Engineer: The target is a head-tail adaptor from Bacillota, possibly just one domain of it, and the binder is a 92-residue minibinder.

Target sequence: MRTFMYLRPGNLYKDFIVEENIAGVNASGRPKTSYVGDGTKMVRGVLAEADNKQKMRWEQLQHPISHTIVQSGRPNAKAEDKLILGERIFLVQGVDEAGSLGICTIYYVEERMDVK

Starting binder sequence: HRHALVLLALALLFGSEIERVTLYPKERYVEAKGEVSPLRAFRIRLKSGRWFLMTMIFEPNGGAKVYSDEFPSEPTDREIERVADEIIRENQ

A model of the two together, with the target as the first chain:
């Protein structure tokens, strides 16, 4: 049983700046989310559009995605962090590690299309 | 570049199920329509204990064709070469 897949050409590797999600509380004791980063923490990975099966699965989990980012090795970002590529912002919805020795990491992300 | 295509293929085909990836050291070639494309093979062991052979053809345009075949045990060199021959033949 042989499966086949075609990978399109393109500019494959990109460097994403990590902005780490920090959960806390505001002065009234209610939950507050903020993002921190000095521009030095990076994920170097391959950005690809999520296919329909992936989009459907993550939408059913109520964490919609638009893209995947695949890096070599162990994760350098976690769910709820932001990955920044220039003006493009990607919210991390989930992180999967491939292999016990950190062969690769898959980030499932939603691009934020805010016009700010 | 080949590294990025390999990472993407692994993620799309197997994801987090991967336990081990071993590169078959011999590079093969596909010649079609006046172009020569490298072919590489990878042994894939999943956490479940299943084995796959992933074969990739790296096209001059920067894309790649990716094939996967399941095996009952670790693919031997002979099995890898047989699959490579089949794939090369299909792409000529």

What site does the binder cover?

Analyst: Every structure and outcome here is computed, with no experimental support. The binder's fifth strand pairs with the target's N-terminal strand through backbone hydrogen bonds to T3, M5 and L7, while acidic binder residues surround target R2. The binder's first helix lies across a largely hydrophobic surface that includes target Y13, V46, V70 and I106, and the loop after it reaches target D96, A98 and G99.

Engineer: Call the best design so far the parent. How do the binder mutations M to N at position 56, G to L at position 62 and D to Q at position 69 alter the interaction?

Analyst: The predicted interaction is diminished, so the parent stays. On the fourth and fifth strands, M56 and G62 only graze the target, but D69 forms a salt bridge with target R2. Losing that charge may matter, though the variant cannot be placed reliably and no mutation can be singled out.

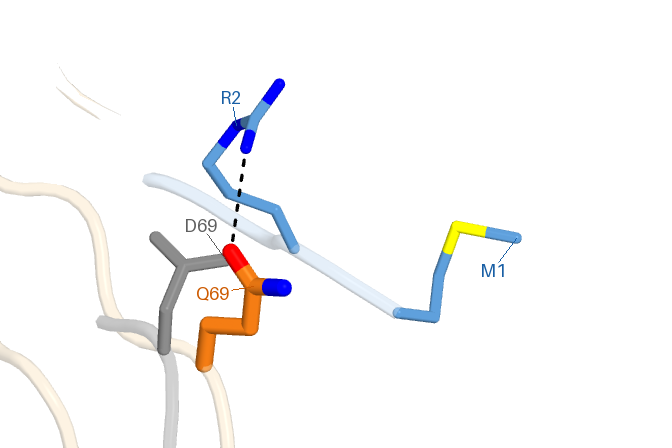
D to Q at position 69, with the old side chain in gray, the new one in orange and target M1 and R2 in blue. Dashes in these pictures mark polar contacts in a single prediction; the text goes by what most predictions agree on, which may be fewer bonds.

Engineer: Do A to L at position 11, V to W at position 83 and E to K at position 86 help or harm binding?

Analyst: They harm predicted binding. In the parent, A11 sits against target V70 and I106, while on the second helix V83 skims target R2 and E86 pairs with its charge. Leucine could crowd the first helix and lysine could repel R2, but the new pose is too uncertain to tell.

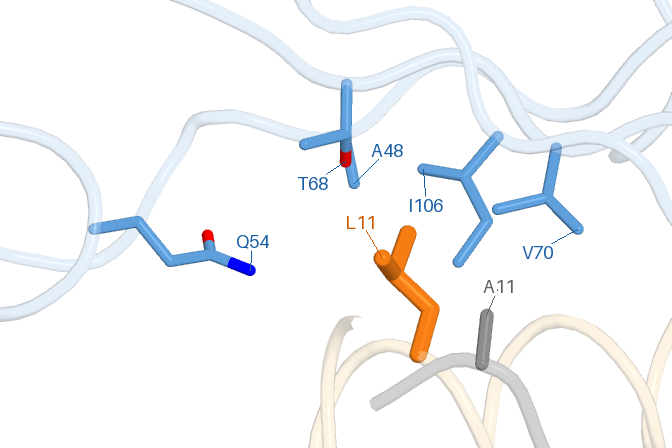
A to L at position 11, with target A48, V70 and I106.

Engineer: Does combining L to M at position 8, R to M at position 20 and A to M at position 64 impair binding?

Analyst: Yes, predicted binding is impaired. The parent's L8 rests on target L7 and V46, R20 brushes target I103, and A64 pairs its backbone with target L7. Methionine might disturb the helix packing or the strand pairing, but there is no dependable pose to show which.

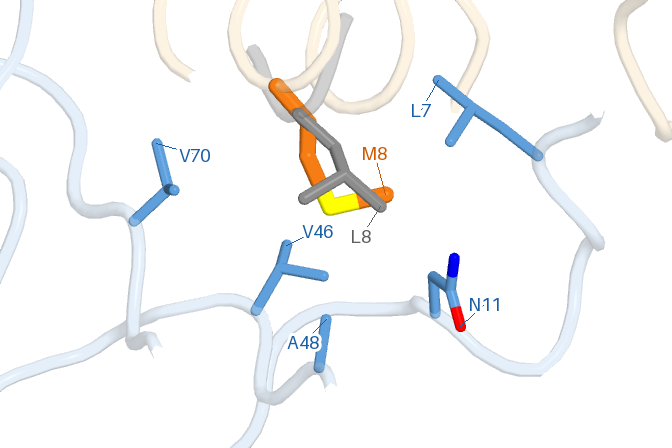
L to M at position 8, with target L7, V46 and A48.

Engineer: Is binding lost with S to H at position 68?

Analyst: No, it's predicted to be preserved, and without a gain the parent stays. This fifth-strand residue keeps its backbone hydrogen bond to target T3, while histidine trades serine's side-chain hydrogen bond for packing on the same threonine. The hydroxyl appears dispensable.

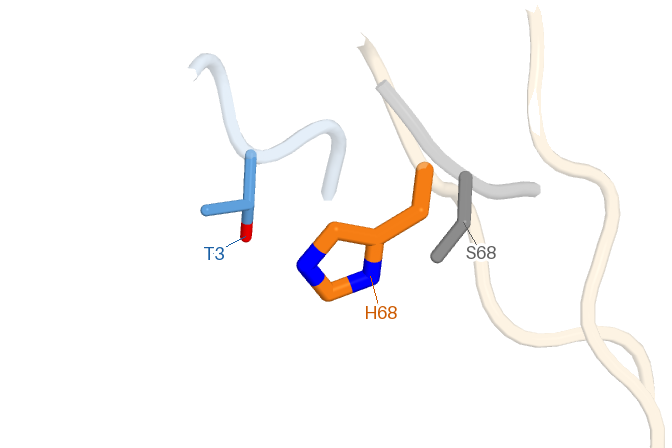
S to H at position 68, with target T3.

Engineer: Tell me if Y to K at position 67 compromises binding.

Analyst: Yes, modelled binding is compromised. Y67, on the pairing strand, lies against target R2 and F4. The variant has no trustworthy placement, but a positive lysine is plausibly a poor neighbour for both an arginine and a phenyl ring.

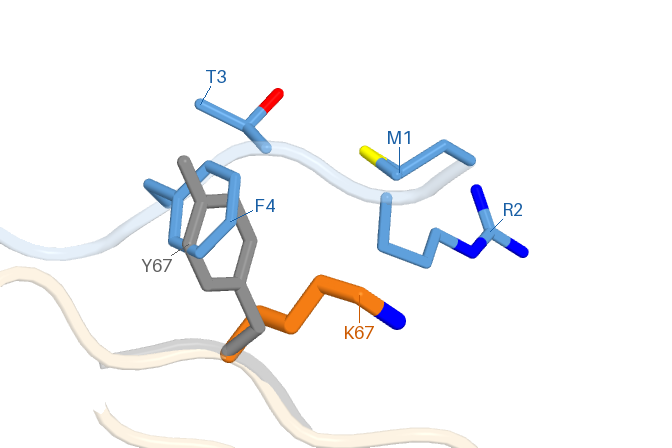
Y to K at position 67, with target R2 and F4.

Engineer: How does R to E at position 20 alter the interaction?

Analyst: It leaves the predicted interaction about the same, and the parent is kept. R20, on the first strand, hardly reaches target I103, and glutamate makes no lasting contact. Charge seems to matter little this far out.

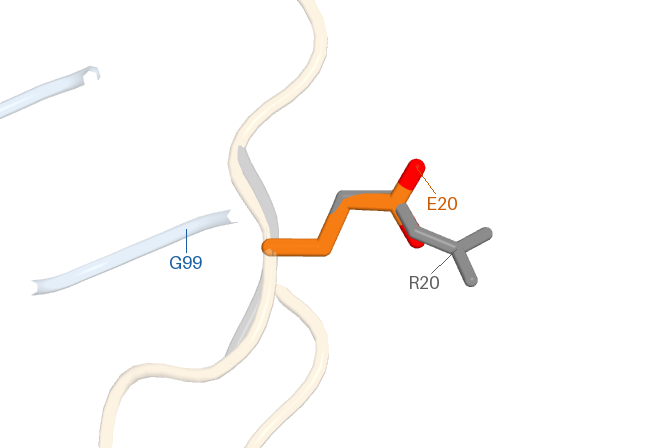
R to E at position 20, with target G99 and the old binder overlaid on the new pose.

Engineer: Tell me plainly whether L to K at position 5, L to R at position 12 and I to V at position 44 help or harm.

Analyst: They help predicted binding greatly, and this variant becomes the parent. On the first helix, binder L5 lies against target L7 and L12, and binder L12 against target M5. Their replacements still pack, K5 on target L7 and R12 on target M5 and L7. They also add hydrogen bonds to the target backbone, K5 at R8 and G10, and R12 at E49. Elsewhere, A4 and L8 pick up target V46 and A48 respectively, while N61 loses its hydrogen bond to target Y6.

Lysine and arginine may suit this surface because their carbon stems cover hydrophobic residues while their tips reach backbone carbonyls. Position 44, on the third strand, has no stable target contact either way, but the three contributions can't be separated.

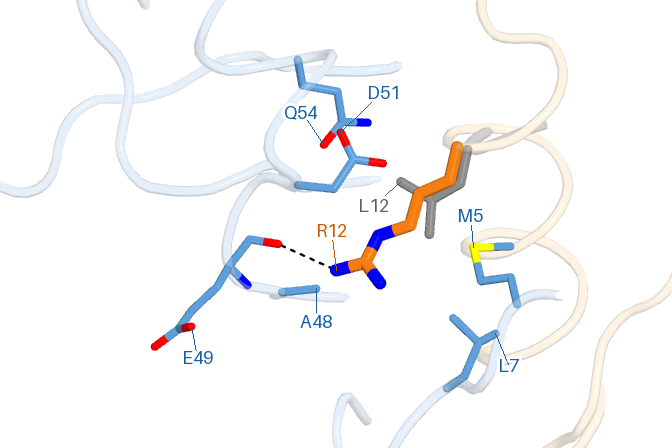
L to R at position 12, with target M5, L7 and E49.

Engineer: Do A to I at position 11, R to K at position 12 and E to M at position 19 impair binding?

Analyst: Yes, predicted binding is severely impaired. I11 still meets target V70 and I106, and M19 adds hydrogen bonding to target S100. K12 keeps the packing on target M5 and L7 but lacks the bond to E49, and the contacts just gained by A4 and L8 disappear. The shorter lysine or the bulkier isoleucine might leave the helix less well seated.

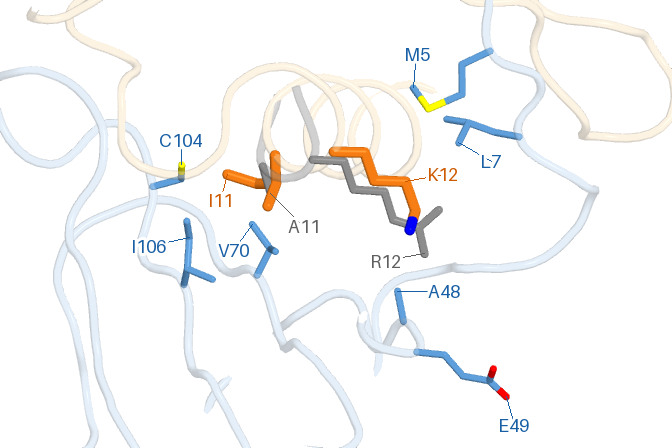
R to K at position 12 and A to I at position 11, with target M5, L7, E49, V70 and I106.

Engineer: Is binding lost with L to R at position 7?

Analyst: Yes, predicted binding declines. In the parent, this first-helix leucine lies against target Y13, V70 and Q71. Arginine instead hydrogen bonds to Y13 and touches target S72. Although K5 gains a bond to target N11, R12 comes off target L7 and N61 off target P9. The new polar contacts apparently don't repay the lost packing.

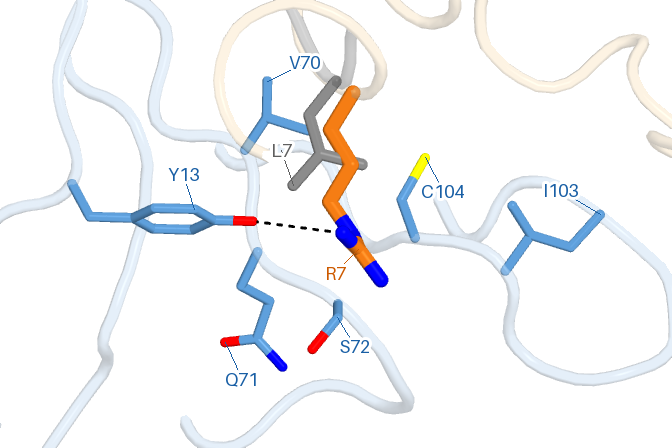
L to R at position 7, with target Y13, V70, Q71 and S72.

Engineer: Tell me if S to R at position 16 compromises binding.

Analyst: It doesn't; it strengthens predicted binding, and this variant is the new parent. Serine, in the loop after the first helix, simply touches target D96. Arginine keeps that contact and adds a salt bridge, which seems to outweigh having the positive target R57 nearby. Binder K5 also shifts its bonding from target R8 to N11 and meets P9, while L8 makes contact with target V46.

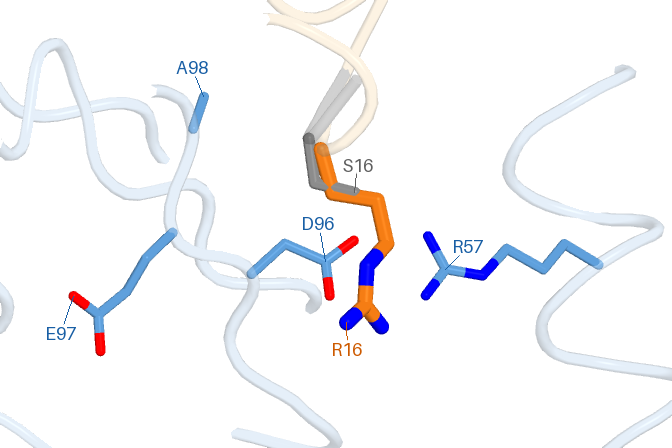
S to R at position 16, with target R57 and D96.

Engineer: What does V to W at position 66 do to the interaction?

Analyst: The modelled interaction is sharply diminished. V66 sits in the pairing strand against target M5 and L7. Tryptophan keeps those contacts and the backbone bond to M5, and even reaches target T3. However, the first helix loses contacts at A4, K5 and L7, with target V46, N11 and Q71 respectively. The large ring may fit only at the helix's expense.

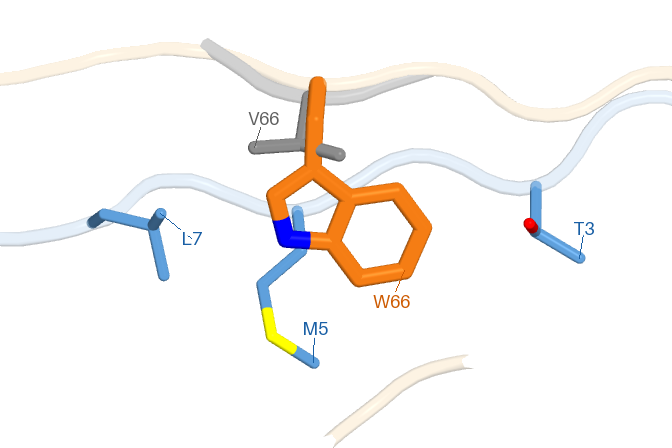
V to W at position 66, with target T3, M5 and L7.

Engineer: Does R to D at position 16 help or harm?

Analyst: It harms predicted binding badly. Aspartate still touches target D96, but the salt bridge gives way to two neighbouring negative charges, and L8 loses target V46. With arginine ahead of both serine and aspartate, the likely reading is that D96 sets the charge preference here more than R57 does.

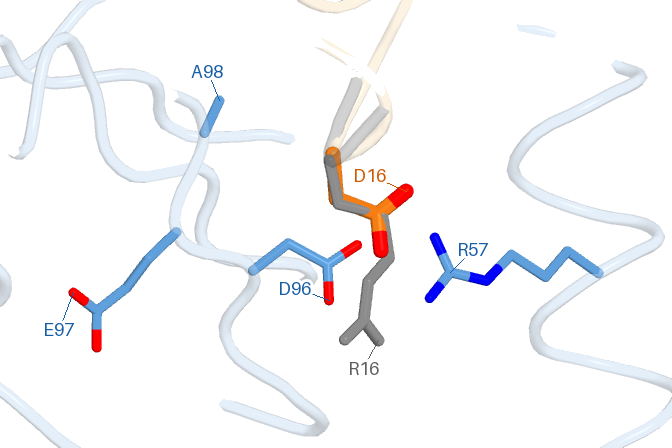
R to D at position 16, with target R57 and D96.

Engineer: Does R to K at position 20 impair binding?

Analyst: No, binding is expected to stay intact, and the parent is unchanged. Either side chain only brushes target I103. As with glutamate, the position looks tolerant.

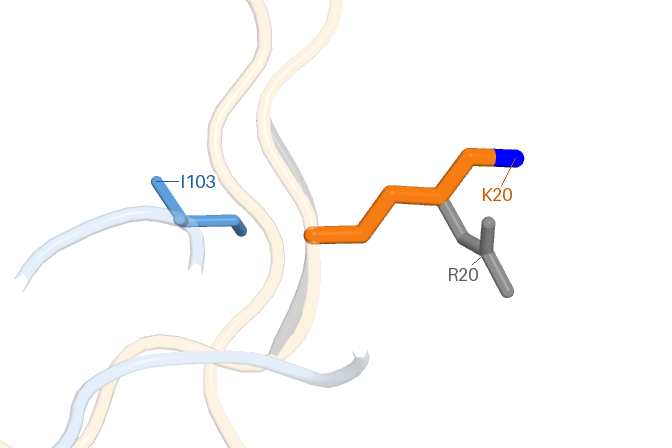
R to K at position 20, with target I103.

Engineer: Is binding lost with E to H at position 19?

Analyst: No, it's preserved in the prediction, though histidine isn't carried forward. Both residues, on the first strand, make only glancing contact with target G99, S100 and I103. Contacts shift around binder K5, L8 and R16 with little net effect.

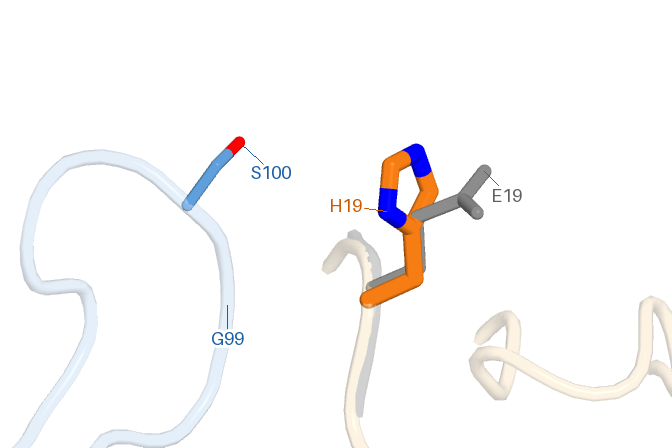
E to H at position 19, with target G99 and S100.

Engineer: Tell me if E to N at position 19, E to W at position 59 and Y to I at position 67 compromise binding.

Analyst: No, computed binding is about the same, so the parent stays. N19 gains a backbone hydrogen bond with target S100, while W59, on the fourth strand, gives up glutamate's hydrogen bond and packing with target Y6. S68 loses its side-chain bond to target T3, and I87 leaves target R2. I67 retains tyrosine's contacts with target R2 and F4. Given the lysine result, position 67 may need hydrophobic bulk more than a ring, although gains and losses could be cancelling here.

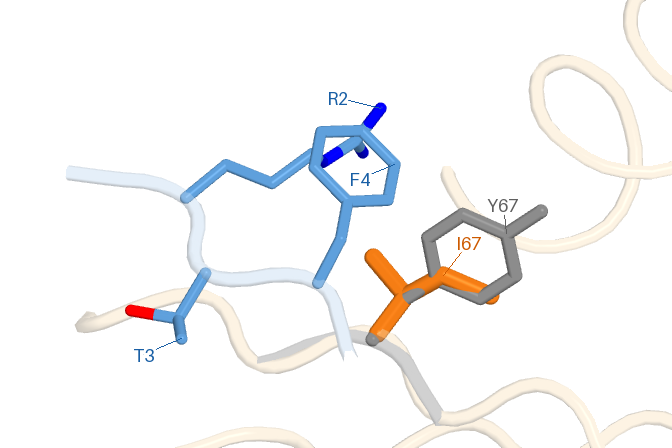
Y to I at position 67, with target R2, T3 and F4.

Engineer: How does A to F at position 64 alter the interaction?

Analyst: The predicted interaction is greatly diminished. A64 holds one end of the strand pairing through its backbone bond with target L7. No reliable pose emerges with phenylalanine, so it is only an inference that the ring lacks room.

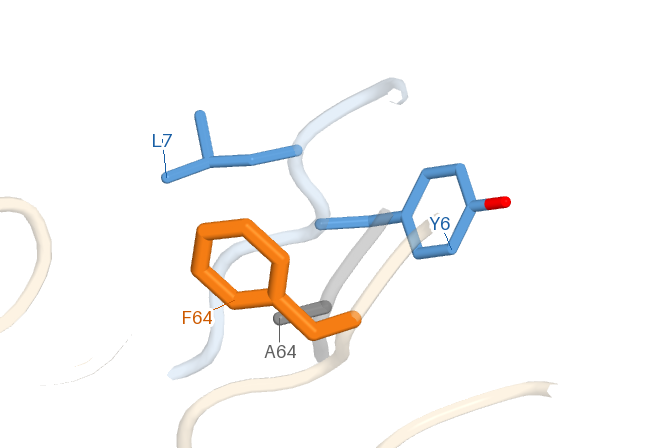
A to F at position 64, with target Y6 and L7.

Engineer: Do L to V at position 7, I to V at position 18 and A to V at position 64 help or harm?

Analyst: They do great harm to predicted binding. V7 touches target V70 in place of Y13, Q71 and S72. In the loop, V18 keeps the backbone bond with target G99 but no longer reaches A98. V64 stays paired with target L7 and adds packing there, while binder A4, K5 and R12 each lose packing. Shortening two hydrophobic side chains, enlarging position 64, or both could be responsible.

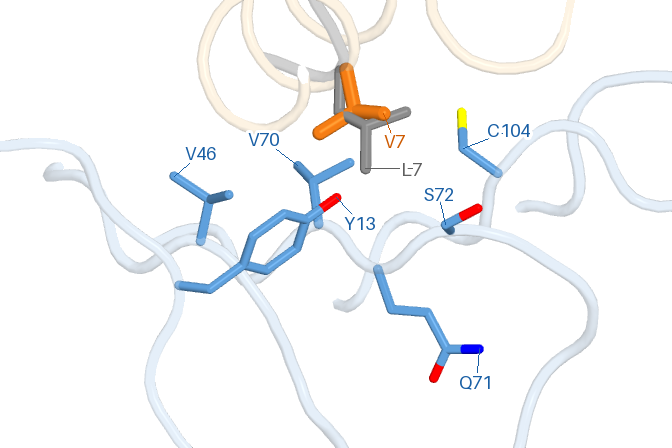
L to V at position 7, with target Y13, V70, Q71 and S72.

Engineer: Does K to Y at position 5 impair binding?

Analyst: Yes, modelled binding is impaired. Tyrosine keeps lysine's contacts with target L7 and N11 and adds hydrogen bonds to the backbone of R8 and G10. It loses target P9, and E59 stops packing against target Y6. These contacts don't clearly explain the decline.

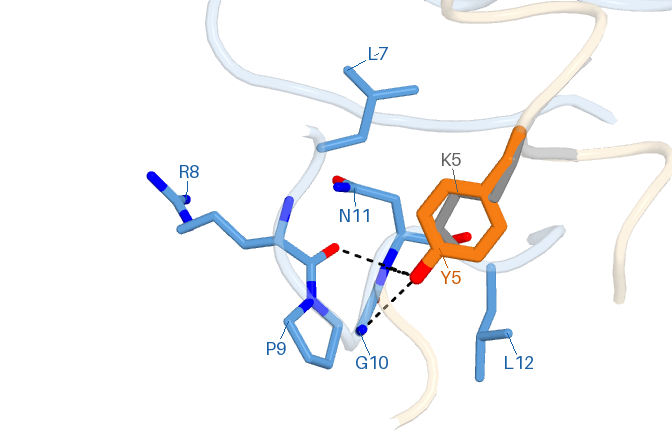
K to Y at position 5, with target L7, R8, P9, G10 and N11.

Engineer: Which design comes out best overall?

Analyst: The one carrying L to K at position 5, L to R at position 12, S to R at position 16 and I to V at position 44. It is predicted to bind far better than the start, with a confidently modelled interface.

Its sequence: HRHAKVLLALARLFGREIERVTLYPKERYVEAKGEVSPLRAFRVRLKSGRWFLMTMIFEPNGGAKVYSDEFPSEPTDREIERVADEIIRENQ

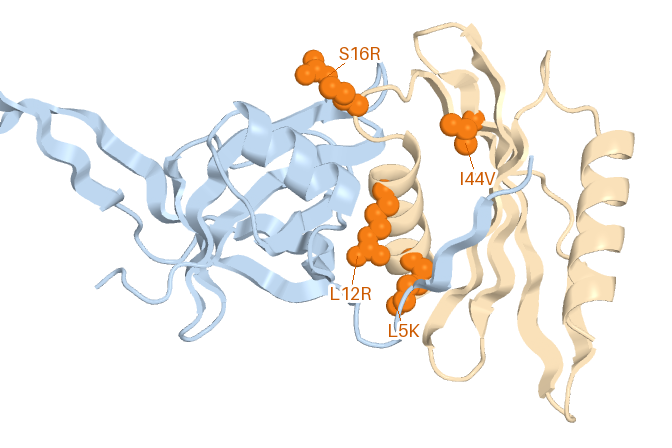
The whole final complex, with the target in pale blue, the binder in pale orange and the side chains that differ from the start as orange spheres.

Engineer: What does this target want from a binder?

Analyst: The predictions favor a strand that pairs with target T3, M5 and L7, with small alanine at position 64, compact valine at 66 and a hydrophobic side chain such as tyrosine at 67. Acids at 69, 86 and 90 complement target R2, though none is tested alone.

On the first helix, they favor leucine at 7 and, on evidence from combined mutations, leucine at 8 and alanine at 11. Lysine at 5 and arginine at 12 appear useful because each can both pack and hydrogen bond to the target backbone. The loop does best with arginine at 16 facing target D96, alongside isoleucine at 18 against target A98. Positions 19, 20 and 68 look permissive.

The predictions argue against large aromatics at 64 or 66, an acid at 16, lysine at 67, arginine at 7 and tyrosine at 5, even where such a side chain makes new contacts of its own.